Substitutions in a nanobody against dihydroneopterin aldolase

Target, dihydroneopterin aldolase from Desulfurobacteriaceae: MIKRSVFIEGMKLHVKCGVFEEERKLGVQVLIDIRVESTEFVDYQELYELIFKTASEMQFTYLEDLGEILLNKVRKRWNPECIEIKMTKLSVPFQHSFSKAGVNLIWKR

Starting nanobody, numbered sequentially rather than by an antibody scheme: QLQLVESGGGLVQAGGSMRLSCAASRNLDDLSMGWHRQAPGKQRELVAKILLKSIQYADSVKGRFTISRDNTKNTVYLQMNSLKVEDTAVYYCAAYDFLDEKYYWGQGTQVTVSS

Co-folded model of the target and the binder:
Amino acid sequence: MIKRSVFIEGMKLHVKCGVFEEERKLGVQVLIDIRVESTEFVDYQELYELIFKTASEMQFTYLEDLGEILLNKVRKRWNPECIEIKMTKLSVPFQHSFSKAGVNLIWKR
Amino acid sequence: QLQLVESGGGLVQAGGSMRLSCAASRNLDDLSMGWHRQAPGKQRELVAKILLKSIQYADSVKGRFTISRDNTKNTVYLQMNSLKVEDTAVYYCAAYDFLDEKYYWGQGTQVTVSS
Repeated sequence: MIKRSVFIEGMKLHVKCGVFEEERKLGVQVLIDIRVESTEFVDYQELYELIFKTASEMQFTYLEDLGEILLNKVRKRWNPECIEIKMTKLSVPFQHSFSKAGVNLIWKR
Repeated sequence: QLQLVESGGGLVQAGGSMRLSCAASRNLDDLSMGWHRQAPGKQRELVAKILLKSIQYADSVKGRFTISRDNTKNTVYLQMNSLKVEDTAVYYCAAYDFLDEKYYWGQGTQVTVSS
């Protein structure tokens, strides 16, 4: 039996997300990497559209909440064995000394 | 099917407090829950919304109103403090099921703030 995973890397989205009001009102750029391991066929165009719609329709304080919603939608749609999501904020409205910040979520059956 | 039932509205003096409740007919796990209000002659406006841990408030109520939920009771609350006459409106509980992409509304509860 062939085991497969489908992935999208470097999906750049404008998301109304952050603990700062400006981030929620104006939005921030978020880089999304996702891998879905499933015995069902996963169309990565459909996966892209699911992520795009979800991120565009809602406002978040925390990236973890977007990640949890995406996990639940992917689980419902494809019933996969594993989902890995990395979301990277490309800018923040405060002084910092790091190049990137973000969250990783991993779900396994 | 999701049913929403509001309670807790009524008459209150300016500067007073009131808590609204919204009981859902199922668990809240896949729901964005919130409160909207409509004053006489005005359009319905968002007051507060809670989605998992993310919370959003209208600018006009920040610092005075608090949204919260109790997942064990399938209930969302709106604690309204330092009430103003301008807060007088019908308050509606709303839910968006982000898995089914459907909206649900309660019938509304009247809040009247007297000077």

Binding was never measured, and all structures and outcomes below were computed predictions.

1. The F98Y substitution in CDR3 of the starting nanobody was predicted to help binding greatly. Phenylalanine had rested against target M58 and I69. Tyrosine left M58, kept I69 and a backbone hydrogen bond to target K73, and added a hydrogen bond to target N72. Its hydroxyl probably suited this partly polar helix face. This variant became the reference, the design to beat.

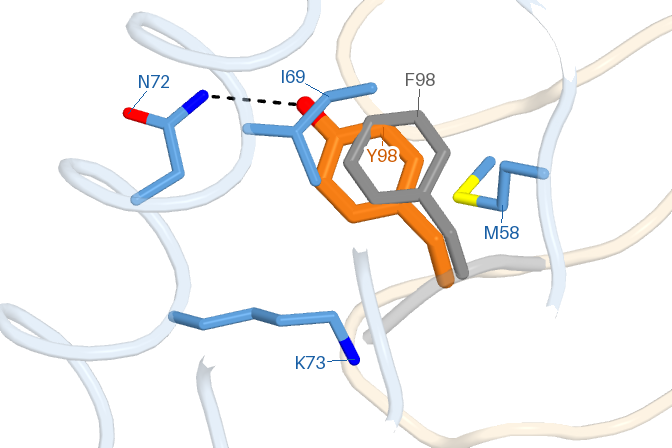
F98Y with target M58, I69, N72 and K73, showing the old side chain in gray, the new one in orange and target residues in blue. Dashes in these pictures mark polar contacts in a single prediction; the discussion ignores those that don't recur across predictions.

2. Applied to the reference, D30F in CDR1 and D100E in CDR3 were predicted to be beneficial. D30 had only grazed target N72, whereas the larger F30 packed against it. E100 preserved the salt bridge to target K76. The extra packing may have helped, but neither substitution was tested alone. Both were carried forward.

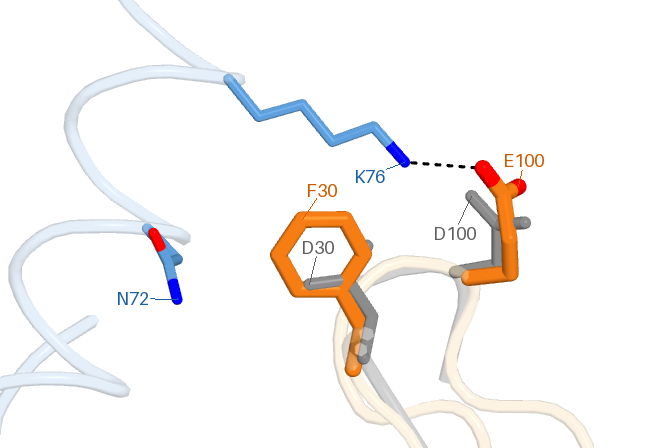
D30F and D100E with target N72 and K76.

3. Under L99E in CDR3, predicted affinity moved sharply downward. Leucine had lain against target N72, K73 and K76, with a backbone hydrogen bond to K76, and the variant could not be placed reliably. Lysines might seem to invite an acid, but their long hydrocarbon stems probably favored a nonpolar partner here. The reference stood.

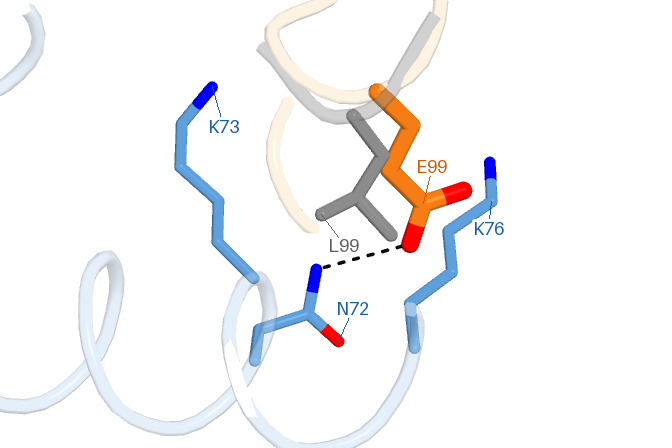
L99E with target N72, K73 and K76.

4. Together, Y98F and L99R were predicted to hurt binding badly. The pair removed the hydroxyl that bonded to target N72 and put a positive charge near target K73 and K76. Either could have mattered, and no dependable complex emerged to show how. Neither was kept.

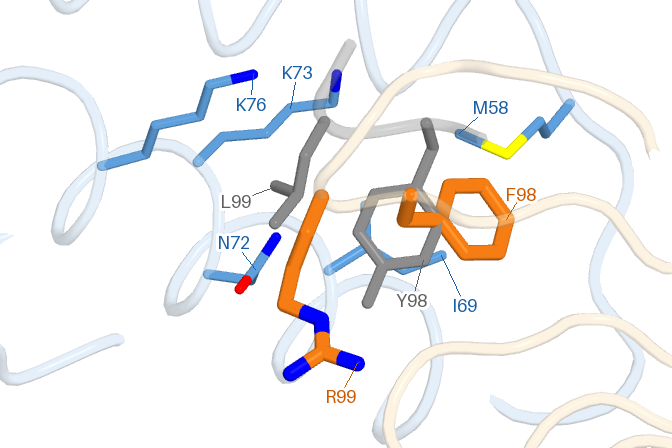
Y98F and L99R with target M58, I69, N72, K73 and K76.

5. Y98A with E100D was predicted to be strongly detrimental. Alanine still touched target I69 and picked up M58, but lost the hydrogen bond to N72 and the packing against K73. Binder L99 also lost its backbone bond to target K76. Since D100 retained the salt bridge, the missing tyrosine seemed the likelier cause, although this round did not isolate it. The reference was retained.

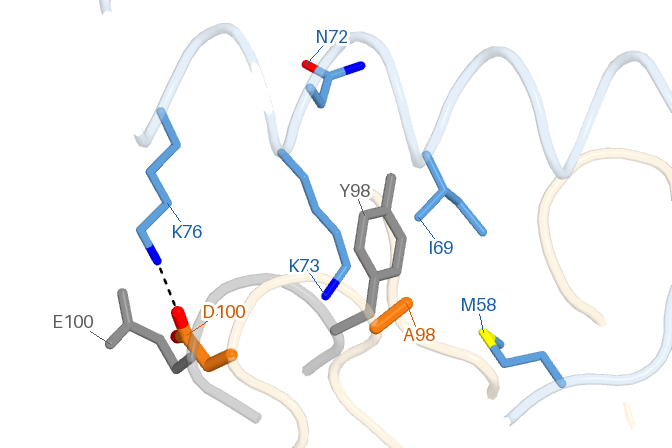
Y98A and E100D with target M58, I69, N72, K73 and K76.

6. Under L52K in CDR2 and E101L in CDR3, computed affinity fell steeply. K52 gained a salt bridge to target E68 but gave up leucine's contact with I69. L101 lost the salt bridges to target K53 and K73 and scarcely reached the surface. The new charge pair apparently could not repay those losses, and both substitutions were dropped.

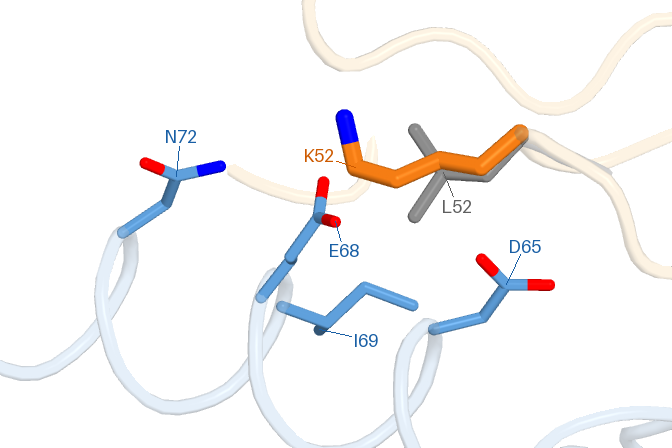
L52K with target D65, E68, I69 and N72.

7. The L99R change alone was predicted to hurt binding severely. Arginine stayed against target N72 but lost leucine's contacts with K73 and K76, while binder Y98 lost its hydrogen bond to N72. Repulsion from the lysines was plausible, but glutamate had also fared poorly, so the shared problem was probably the loss of leucine's nonpolar fit. The reference kept L99.

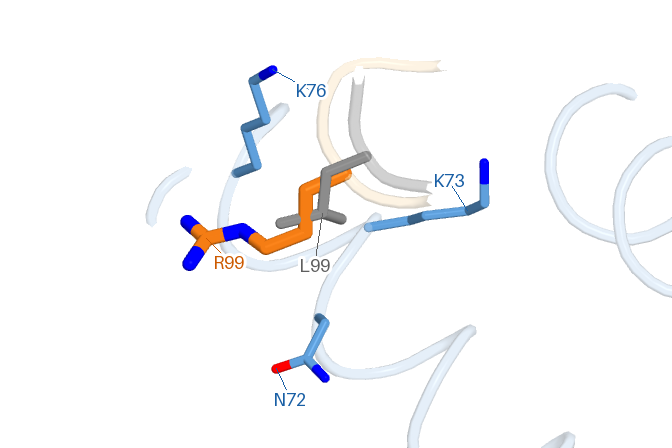
L99R with target N72, K73 and K76.

8. Applied together, L99Q and E101Q were predicted to be highly detrimental. No trustworthy binding arrangement was found. The amides would have made position 99 polar and removed the charge that paired position 101 with target K53 and K73, plausibly weakening two neighboring holds on the target. The variant was set aside.

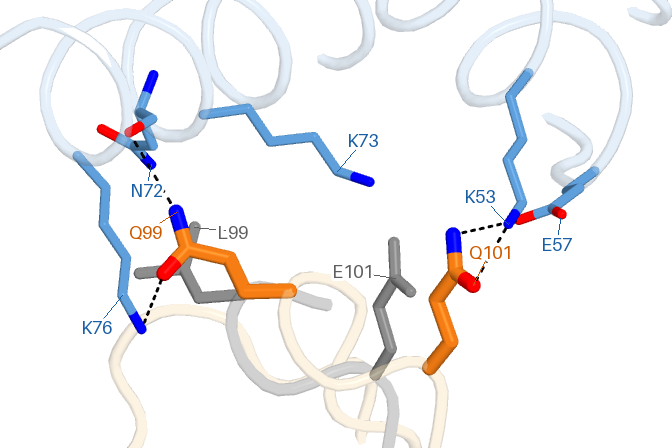
L99Q and E101Q with target K53, E57, N72, K73 and K76.

9. With L51F and S54Q in CDR2, expected affinity dropped sharply. L51 had touched target I69. S54 had nestled against target F60 and T61, hydrogen bonding to D65 and to the backbone of T61 and Y62. Both replacements were larger and may have crowded the site, but the variant's placement was too uncertain to tell. The reference was unchanged.

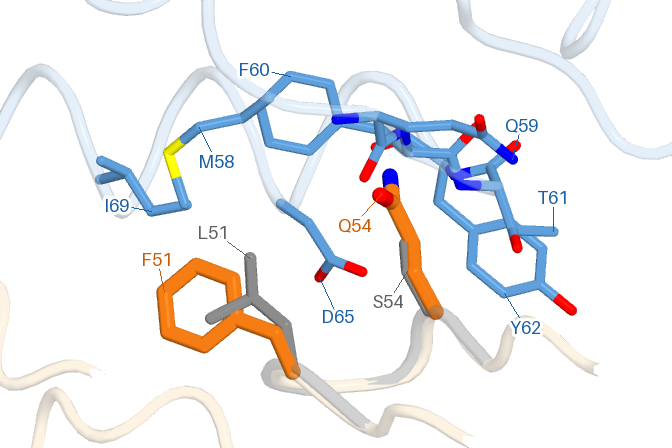
L51F and S54Q, laid onto the earlier design's pose, with target M58, Q59, F60, T61, Y62, D65 and I69.

10. The combination of L51V in CDR2 and Y103H in CDR3 was predicted to help binding. The shorter valine packed against target M58 instead of I69, and binder Q56 gained contact with target Q59. Neither residue at position 103 touched the target consistently. CDR2 may have settled better against the target loop, though an indirect effect of H103 remained possible. Both entered the reference.

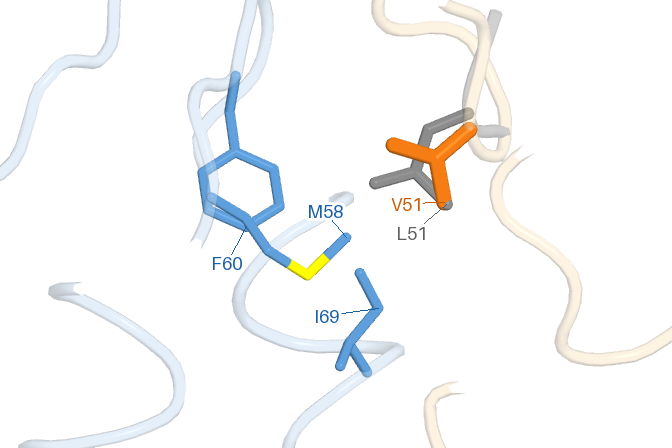
L51V with target M58, F60 and I69.

11. In this new reference, L52I and S54E were predicted to be very damaging. The variant had no reliable modelled position. Isoleucine's branching may have disturbed the fit against target D65, E68 and I69, while glutamate would have brought bulk and a like charge toward D65. Neither was carried forward.

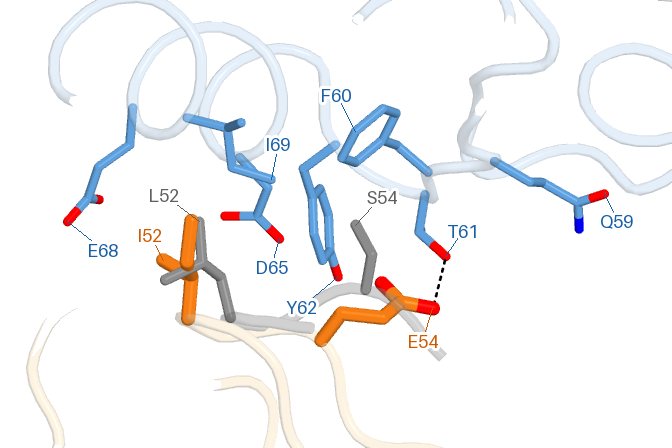
L52I and S54E with target Q59, F60, T61, Y62, D65, E68 and I69.

12. Under S54H, predicted affinity moved downward. Histidine kept a hydrogen bond to target D65 but lost those to the backbone of T61 and Y62. Binder K53 lost its contacts with target Y62 and D65, and new contacts from binder Q56 and D59 apparently did not compensate. As rounds 9 and 11 had hinted, this site probably needed serine's small size, and S54 stayed.

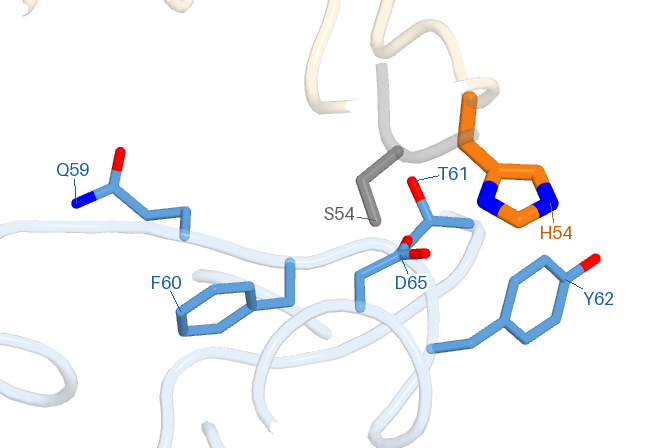
S54H with target Q59, F60, T61, Y62 and D65.

13. The E100Q change was predicted to be roughly neutral for binding. The salt bridge to target K76 gave way to a glancing contact, suggesting that it had contributed little. Charge pairs often gain little overall because each partner gives up interactions with water. The reference kept E100.

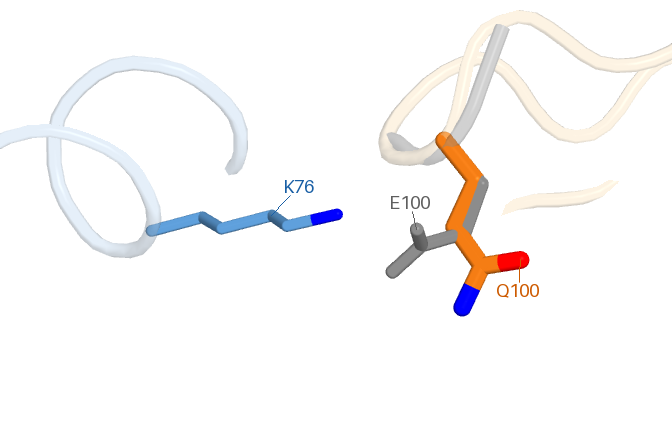
E100Q with target K76.

14. Applied alone, Y98F was predicted to be detrimental to binding. The ring still met target I69 and the backbone bond to K73 survived, but the hydrogen bond to N72 and the packing against K73 disappeared. Because the side chains differed only by a hydroxyl, this supported the reading of round 1. Tyrosine was retained.

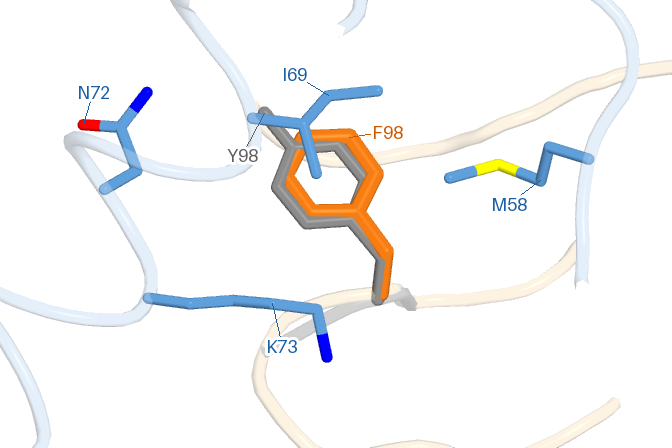
Y98F with target M58, I69, N72 and K73.

15. Under F30L and L52H, modelled affinity fell a long way. The variant could not be positioned with confidence. Leucine removed the ring that had rested on target N72, and histidine offered a more polar partner to target I69, but their separate effects were unresolved. Both were discarded.

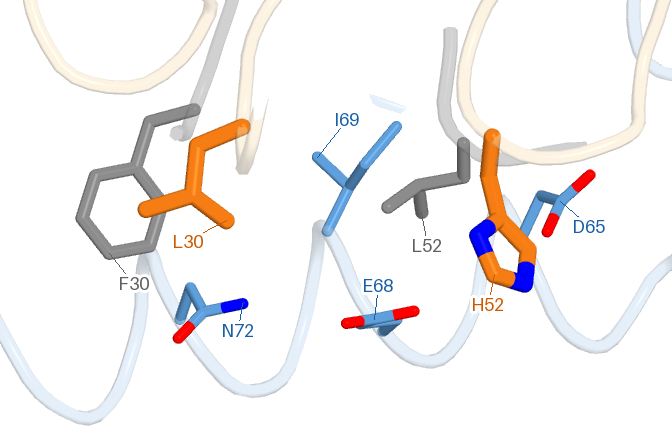
F30L and L52H with target D65, E68, I69 and N72.

16. Q56I in CDR2, combined with Y98F, was predicted to hurt binding. Glutamine had packed against target Q59, whereas isoleucine only brushed R24, Q59, F60 and T61. F98 gained target M58 but again lost the bond to N72. Y98F had been unfavorable alone, so no clear cost could be assigned to Q56I. The reference stood.

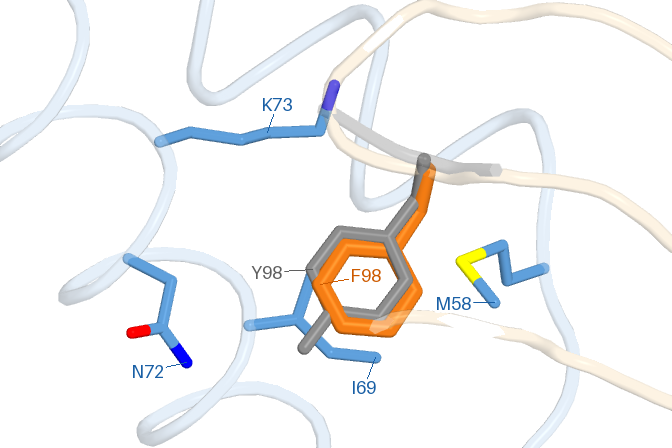
Y98F with target M58, I69, N72 and K73.

The best design was the reference from round 10, carrying D30F, L51V, F98Y, D100E and Y103H. It was predicted to bind far better than the start, with a confidently modelled interface.

Its sequence: QLQLVESGGGLVQAGGSMRLSCAASRNLDFLSMGWHRQAPGKQRELVAKIVLKSIQYADSVKGRFTISRDNTKNTVYLQMNSLKVEDTAVYYCAAYDYLEEKHYWGQGTQVTVSS

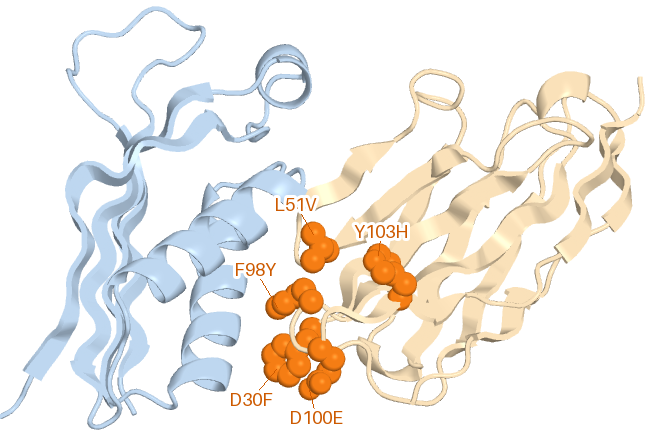
The whole final complex, with the target in pale blue, the binder in pale orange and side chains that differ from the start as orange spheres.

The predictions favored a binder anchored through CDR3 and CDR2. In CDR3, they preferred tyrosine at 98, with a ring for target I69 and a hydroxyl for N72, and nonpolar leucine at 99 against target K73 and K76. In CDR2, they preferred a small serine at 54, bonding to target D65 and the backbone of T61 and Y62. Paired substitutions gave less direct support to leucine at 52 against target I69, an acid at 101 between target K53 and K73, phenylalanine at 30 and a compact valine at 51. The charge at 100 appeared dispensable. The changes to avoid, on these predictions, were a charge of either sign at 99, a larger side chain at 54 and loss of the hydroxyl at 98.